The target was an ANR family transcriptional regulator from Enterobacteriaceae.

Target sequence: MKMYIKNNRQQEAKACHYRQAGKRAVILEVRGFWMEAAEAWRRAACIAPRTDWQLFARKRAEHCHRRCRGRV

Starting minibinder sequence: LSFRERRRAELTKVLSKLYEAVEKGDAKRAKKLIKELAKVAKKFGTPKSVVEIARQFADIYLNEGSGLYLHFLGVAIDVFVQ

Predicted complex (target, then binder):
Amino acid sequence: MKMYIKNNRQQEAKACHYRQAGKRAVILEVRGFWMEAAEAWRRAACIAPRTDWQLFARKRAEHCHRRCRGRV
Amino acid sequence: LSFRERRRAELTKVLSKLYEAVEKGDAKRAKKLIKELAKVAKKFGTPKSVVEIARQFADIYLNEGSGLYLHFLGVAIDVFVQ
């Protein structure tokens, strides 16, 4: 019971932190700040509580980095 | 109405409908609305990335069902209509 409730709160907190980091990354990407967006997605990947969310953030970071490299 | 006000109104209309269709899991309607979004974006000179981002988050949510991607779509829409 106690362990079950505690684990659920930790899962929610980690998901909330990822959502906040991802929100920032989306805003930067949509506005075309490609370098900043890439960094924000990498930070989101570091704190992702699930492997699929981590992989998603890493893929977005790479996409943003490629867009940045094309802007010399 | 000014250009910016007309653009905001038309984008909000299409993007609100898209959000609803995606939230309900209506893939056919979402696909149709993405095509409508592309027309509105072209009409007002809105960057193609708007359509690409909206489509990507919508497709991921419709396939995987994670509320996270619906949330990211909502965030993107809020920025697009400013």

All structures and binding effects described here were computed predictions, not experimental measurements.

Binding with the binder changes Gly67Gln and Val75Gln was predicted to worsen. Val75, on binder helix 4, had rested against target Lys23, Val26 and Ile27, whereas Gly67 had no stable partner. The mutant could not be placed reliably, perhaps because a polar amide suited that largely nonpolar patch poorly. The starting design remained the template, the best design so far and the parent of each mutant until displaced.

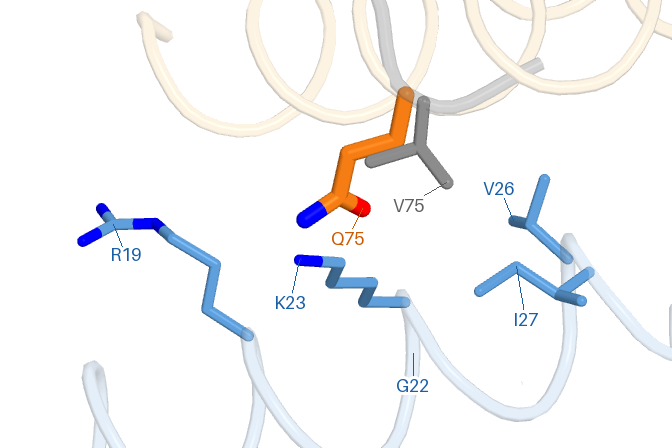
Val75Gln near target Lys23, Val26 and Ile27, with the old side chain gray, the new one orange and target residues blue. Only one of the repeated predictions is pictured each time, with dashes for its possible hydrogen bonds; only those that persist from model to model count as bonds in the text.

The Ile60Ala/Val79Glu mutant's affinity was estimated to be far higher than the template's. On helix 4, Glu79 kept valine's contacts with target Ile27 and Val30 and added a salt bridge to target Arg31, a plausible source of the gain. On helix 3, the smaller Ala60 still met target Phe56, while binder Ser49 and Phe57 newly reached target Trp34 and Trp41, respectively. Both changes entered the template.

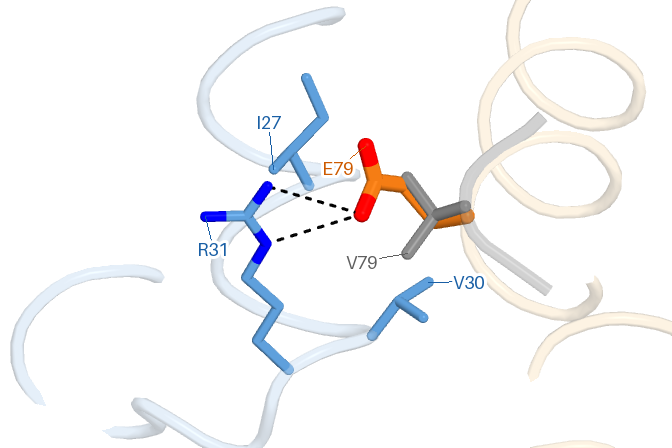
Val79Glu beside target Ile27, Val30 and Arg31.

With Phe57Trp, His71Ile and Phe80Gly, modelled binding came out much weaker. Binder Phe57 had contacted target Val26, Trp41 and Phe56, binder His71 had hydrogen-bonded to target Arg19, and binder Phe80 had covered target Val30. No dependable complex emerged, so crowding by tryptophan and loss of the other contacts were only possible explanations.

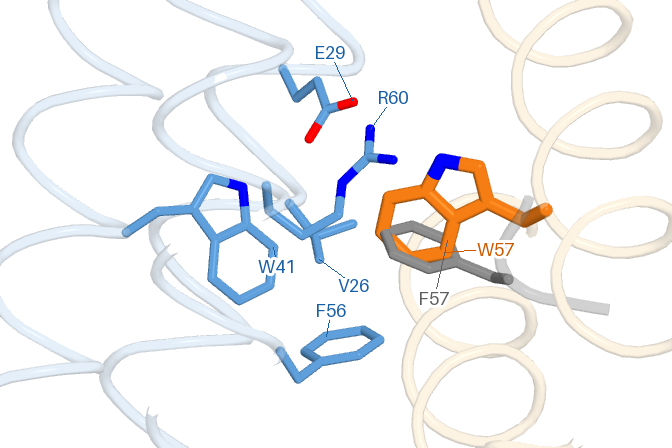
Phe57Trp among target Val26, Trp41 and Phe56.

With Ile53Leu, Leu68Pro and Tyr69Ala, the binder was predicted to rank above the template. Leu53, on helix 3, kept target Glu29 but released Val30. Early in helix 4, where proline is more easily accommodated, Pro68 retained target Tyr18 and Trp53 and exchanged Arg19 for Phe56, which binder Ala69 also met. Binder His71 lost its hydrogen bond, and the contacts did not clearly explain the gain. All three changes were carried forward.

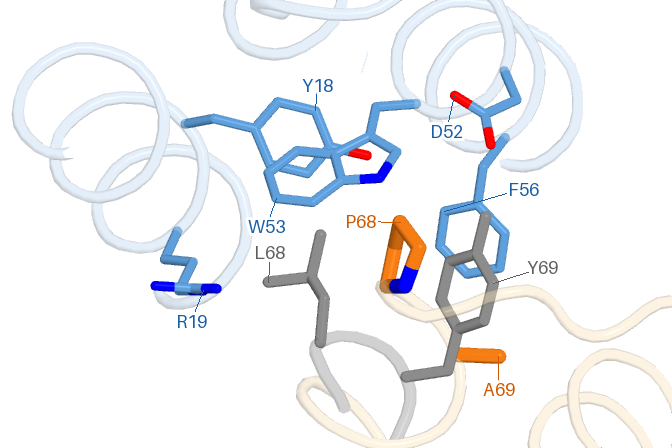
Leu68Pro and Tyr69Ala near target Tyr18, Arg19, Trp53 and Phe56.

After Ser66Ala, Ala76Met and Glu79Phe, predicted binding moved downward. Ala66, in a binder loop, settled against target Phe56, while Met76, like alanine, only grazed target Val26 and Val30. Phe79 lay against target Ile27, Val30 and Arg31 but could not pair with the arginine's charge, which probably outweighed the added packing.

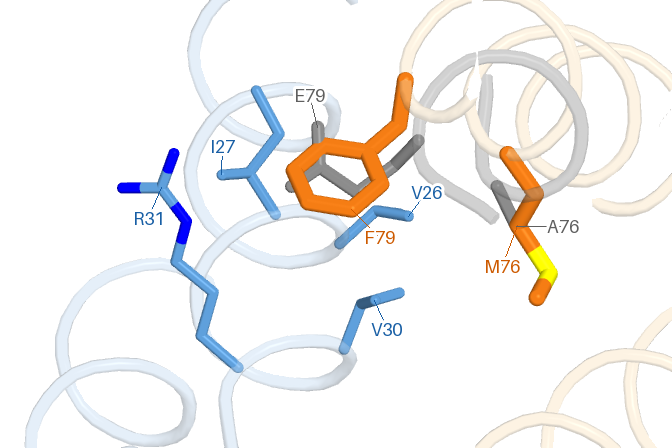
Glu79Phe and Ala76Met beside target Val26, Ile27, Val30 and Arg31.

Binding with Leu53Arg, Phe57Tyr and Val75Met was computed to worsen sharply. The original nonpolar side chains had together contacted target Lys23, Val26, Glu29, Phe56 and Arg60. Each replacement was larger and may have crowded this surface, although the mutant's placement was too uncertain to tell.

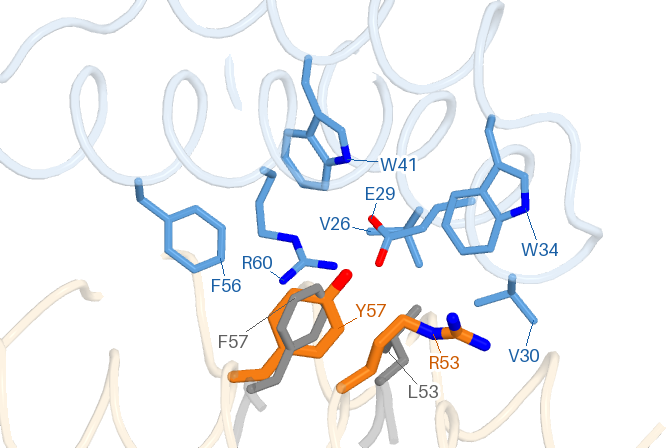
Phe57Tyr and Leu53Arg near target Val26, Glu29, Phe56 and Arg60.

The affinity of the Gln56Glu/Ala60Trp/His71Asp mutant was estimated to be close to the template's. Trp60 reached target Trp53 and Phe56, and Asp71 formed a salt bridge with target Arg19. However, Glu56 lacked glutamine's hydrogen bond to target Arg60, and binder Glu64 approached the similarly charged target Asp52. Gains and losses apparently cancelled, and the template was kept.

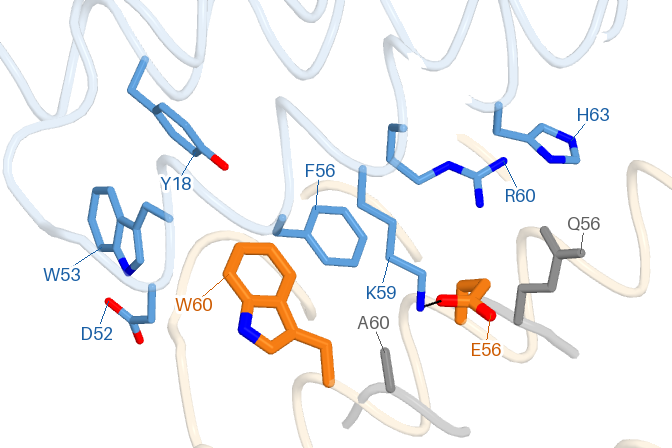
Ala60Trp and Gln56Glu near target Trp53, Phe56, Lys59 and Arg60.

With Ala60Leu and Ser66Glu, computed binding came out about equal to the template's. Leu60 only brushed the target, while Glu66 leaned on target Phe56 and paired with its Lys59. Exposed salt bridges often yield little because water competes for the charges, and contacts with target Trp34 and Tyr18 were lost elsewhere. Neither change was retained.

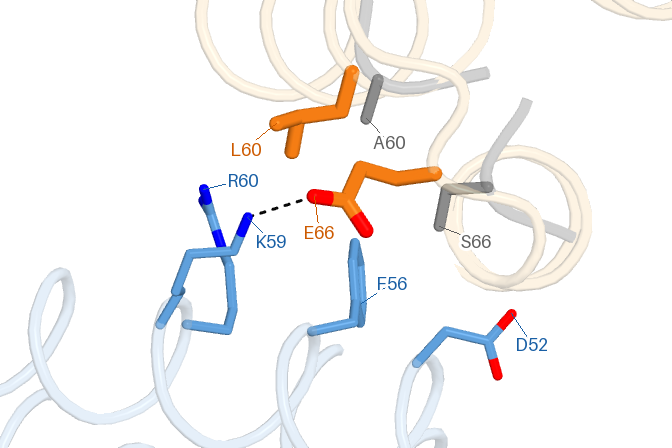
Ser66Glu and Ala60Leu near target Phe56, Lys59 and Arg60.

With Ser49Trp, Leu53Asn and Phe72Met, the binder was expected to rank far below the template. Trp49 still met target Trp34, and Asn53 hydrogen-bonded to target Glu29. Phe72, on helix 4, had occupied a pocket formed by target Tyr18, Arg19, Gly22, Val26, Trp41 and Phe56. Methionine lost Arg19 and Val26 from that set, suggesting that a flexible chain filled the space less well than a ring.

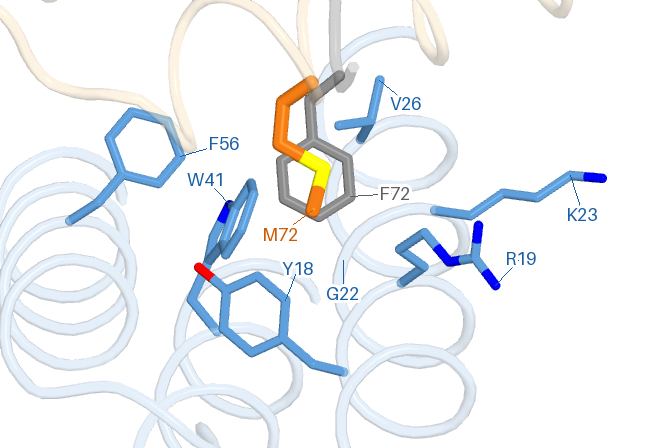
Phe72Met among target Tyr18, Gly22, Val26, Trp41 and Phe56.

After Ala60Gly, Val75Ser and Glu79Gln, modelled binding declined. Gly60 made no lasting contact, and Ser75 lost target Val26 while only skimming its Lys23. Gln79 preserved glutamate's packing but not the salt bridge to target Arg31. The loss of charge, the loss of nonpolar surface and glycine's flexibility within a helix could each have contributed.

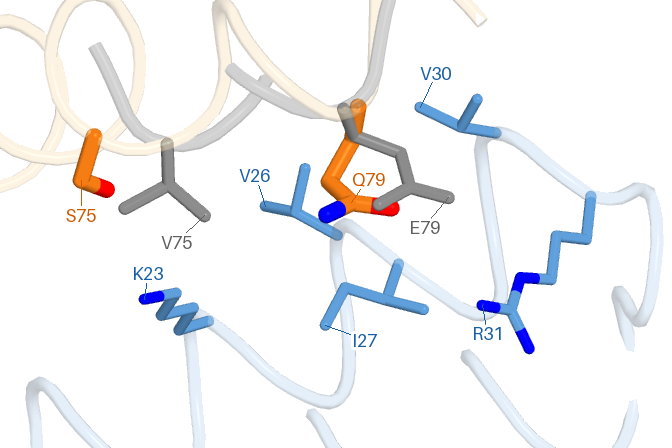
Glu79Gln and Val75Ser beside target Lys23, Val26, Ile27 and Arg31.

Binding with Ser49Tyr, Val50Glu and Phe72Leu was predicted to worsen greatly. On helix 3, Tyr49 gained hydrogen bonds to target Glu29 and Arg60, and Glu50 just reached target Val30. Leu72, however, lost target Tyr18, Arg19 and Phe56. The new polar bonds seemingly could not compensate for an underfilled pocket.

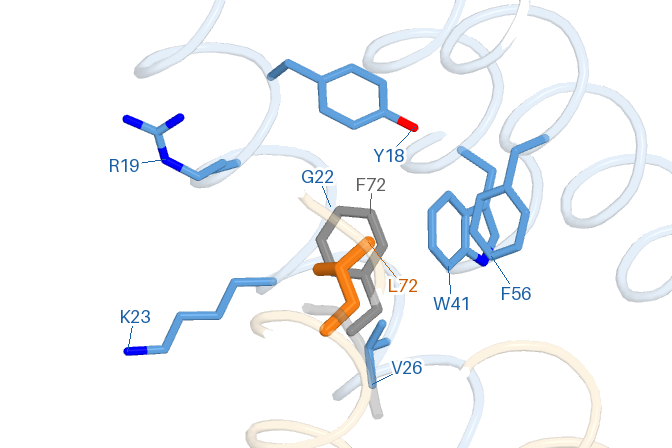
Phe72Leu among target Tyr18, Gly22, Val26, Trp41 and Phe56.

For the Pro68Leu/Ala69Gly/Phe80Ile mutant, estimated affinity was higher than the template's. Leu68 kept proline's partners, target Tyr18, Trp53 and Phe56, while Gly69 hardly reached the last of these. Ile80 maintained contact with target Val30, now joined by binder Val50. A closer nonpolar fit may have helped, but the contacts singled out no one change. This mutant became the template.

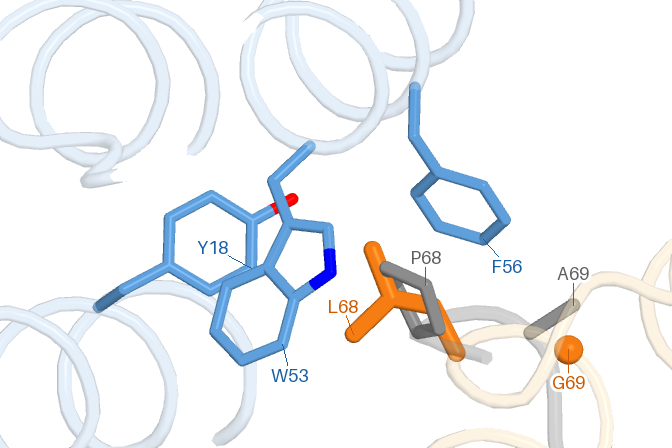
Pro68Leu and Ala69Gly near target Tyr18, Trp53 and Phe56.

With Ser49Ile, Leu53Tyr and Glu79Met, predicted binding came out far weaker. No trustworthy arrangement was obtained. Methionine necessarily removed the charge that had paired with target Arg31, and the bulkier Ile49 and Tyr53 may have fitted poorly beside target Trp34 and Glu29.

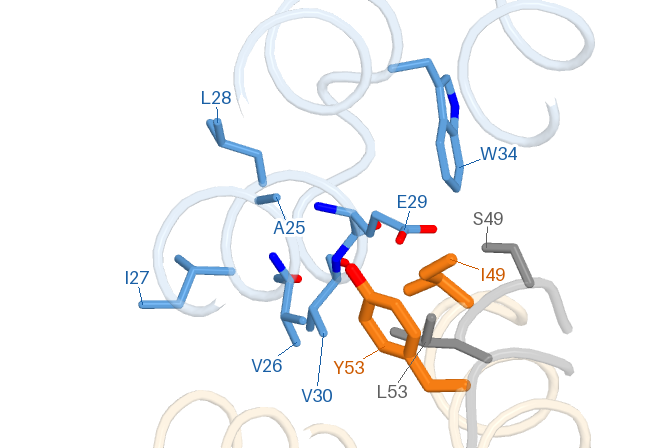
Leu53Tyr and Ser49Ile, overlaid on the template's pose, near target Glu29, Val30 and Trp34.

With Val50Ile, Glu64Asp and Ile80Gly, the binder's computed rank fell far below the template's. Ile50 still touched target Val30, and neither acid at binder position 64 had a steady partner. Gly80 was the likeliest cause, since it gave up contact with target Val30 and could also have loosened helix 4.

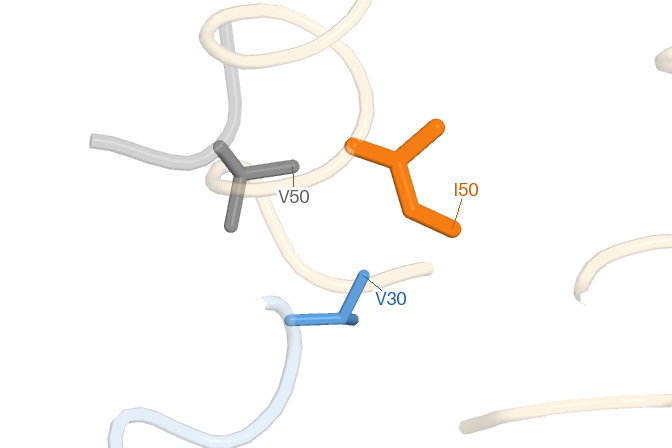
Val50Ile beside target Val30.

After Leu68Lys and Phe72Met, predicted binding dropped steeply. Lys68 formed a salt bridge with target Asp52 but approached the positive target Arg50 and kept only Trp53 of its aromatic partners. Met72 lost target Val26, Trp41 and Phe56. Both changes thus thinned the hydrophobic contact, which probably mattered more than the new ion pair.

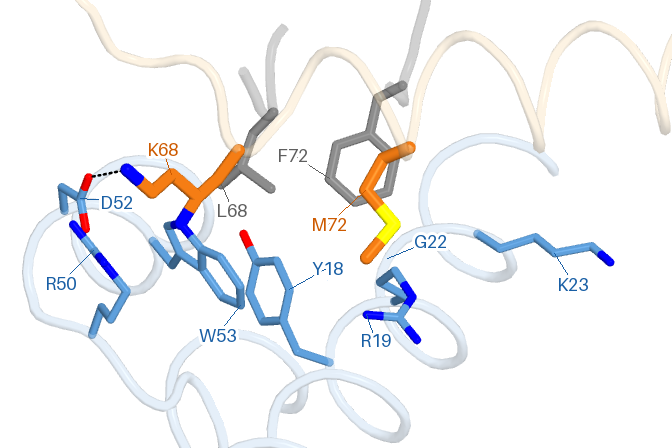
Phe72Met and Leu68Lys near target Tyr18, Arg50, Asp52 and Trp53.

Binding with Phe57Glu, Ser66Glu and Phe72Tyr was modelled to worsen severely. The complex could not be positioned with confidence. Glu66 had been tolerated earlier, so suspicion fell on the charge replacing binder Phe57 beside target Val26 and Phe56, or on the hydroxyl added to binder Phe72.

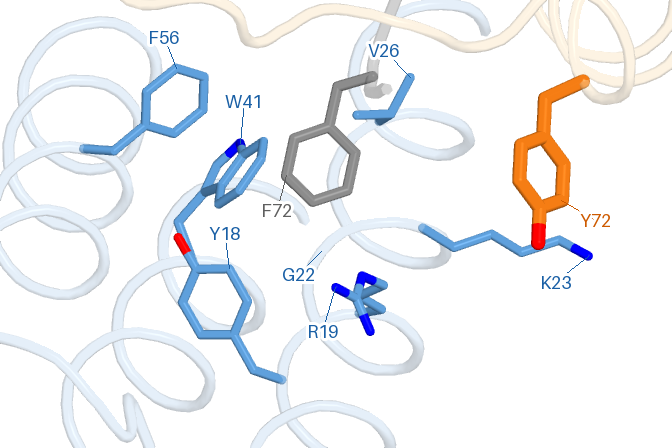
Phe72Tyr, overlaid on the template's pose, among target Tyr18, Val26, Trp41 and Phe56.

The Phe57Ile/His71Gln/Glu79Asn mutant's affinity was estimated to be far lower than the template's. Ile57 scarcely reached target Val26 and Phe56, and binder Gln56 lost its hydrogen bond to target Arg60. Gln71 and Asn79 hydrogen-bonded to target Lys23 and Arg31, respectively, but these bonds appeared to be poor substitutes for the ring's packing and the salt bridge.

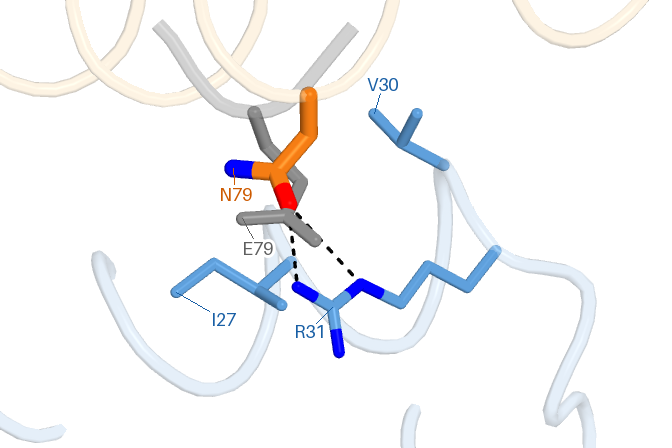
Glu79Asn beside target Ile27, Val30 and Arg31.

With Leu68Val, His71Glu and Ile80Leu, computed binding came out much weaker. Glu71 formed salt bridges with target Arg19 and Lys23, but the shorter Val68 lost target Phe56. Leu80 stayed against target Val30, while binder Val50 left it. Lost packing again seemed to outweigh added ion pairs, though the contacts did not fully explain so large a drop.

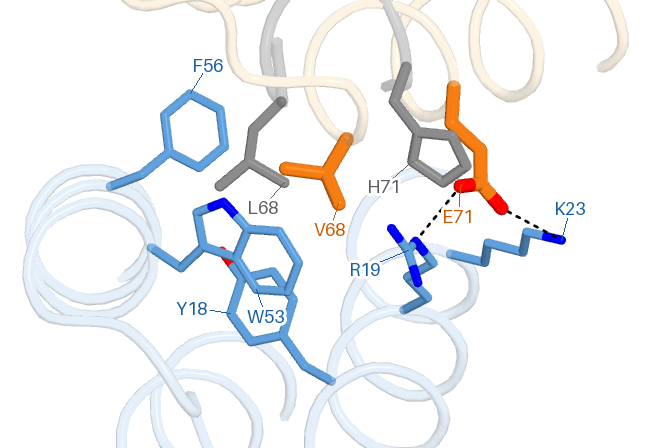
Leu68Val and His71Glu near target Arg19, Lys23, Trp53 and Phe56.

With Leu53Met and Phe72Tyr, the binder was predicted to rank alongside the template, which stayed in place. Met53 contacted target Glu29 and Val30. Tyr72 kept all of phenylalanine's partners and hydrogen-bonded to the backbone of target Tyr18 and Arg19. The pocket therefore seemed to accept tyrosine, implicating Phe57Glu in the earlier mutant that carried both.

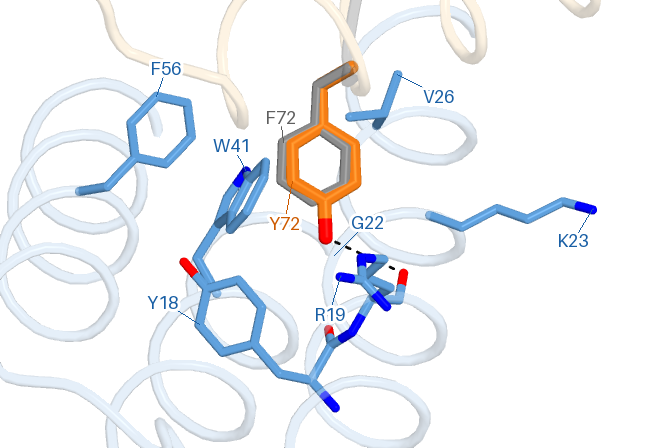
Phe72Tyr among target Tyr18, Arg19, Gly22, Val26, Trp41 and Phe56.

The best design overall was the template established by Pro68Leu, Ala69Gly and Phe80Ile, which was predicted to bind far better than the starting design. Its net changes were Ile53Leu, Ile60Ala, Tyr69Gly, Val79Glu and Phe80Ile.

Final sequence: LSFRERRRAELTKVLSKLYEAVEKGDAKRAKKLIKELAKVAKKFGTPKSVVELARQFADAYLNEGSGLGLHFLGVAIDEIVQ

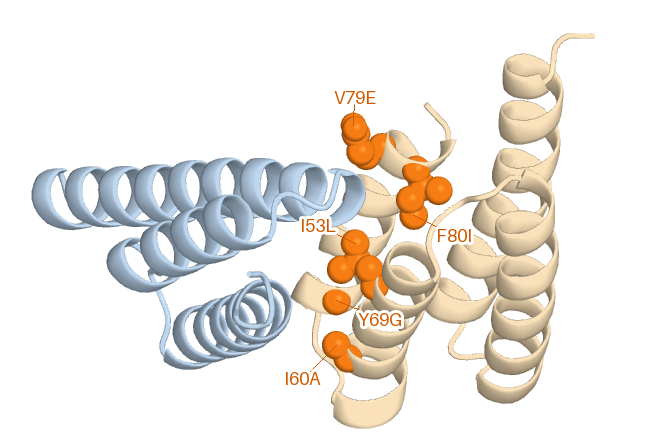
The final complex, with the target pale blue, the binder pale orange and side chains that differ from the start as orange spheres.

Because changes always came in groups, individual preferences remained inferences. The predictions favored an aromatic center on binder helices 3 and 4: Phe57 against target Val26 and Phe56, and phenylalanine or tyrosine at 72 in the pocket over target Gly22. Around it, they favored binder Leu68 against target Tyr18, Trp53 and Phe56, a compact binder Val75 against target Lys23 and Val26, and binder Ile80 against target Val30. Binder Glu79 was the preferred partner for target Arg31, combining packing with opposite charge, while binder position 60 tolerated alanine, leucine or tryptophan.

The predictions disfavored mutants that replaced binder Phe57 or Val75, removed the ring at 72, neutralized 79 or placed glycine at 80. Extra hydrogen bonds and salt bridges brought no predicted advantage when the central packing was sacrificed.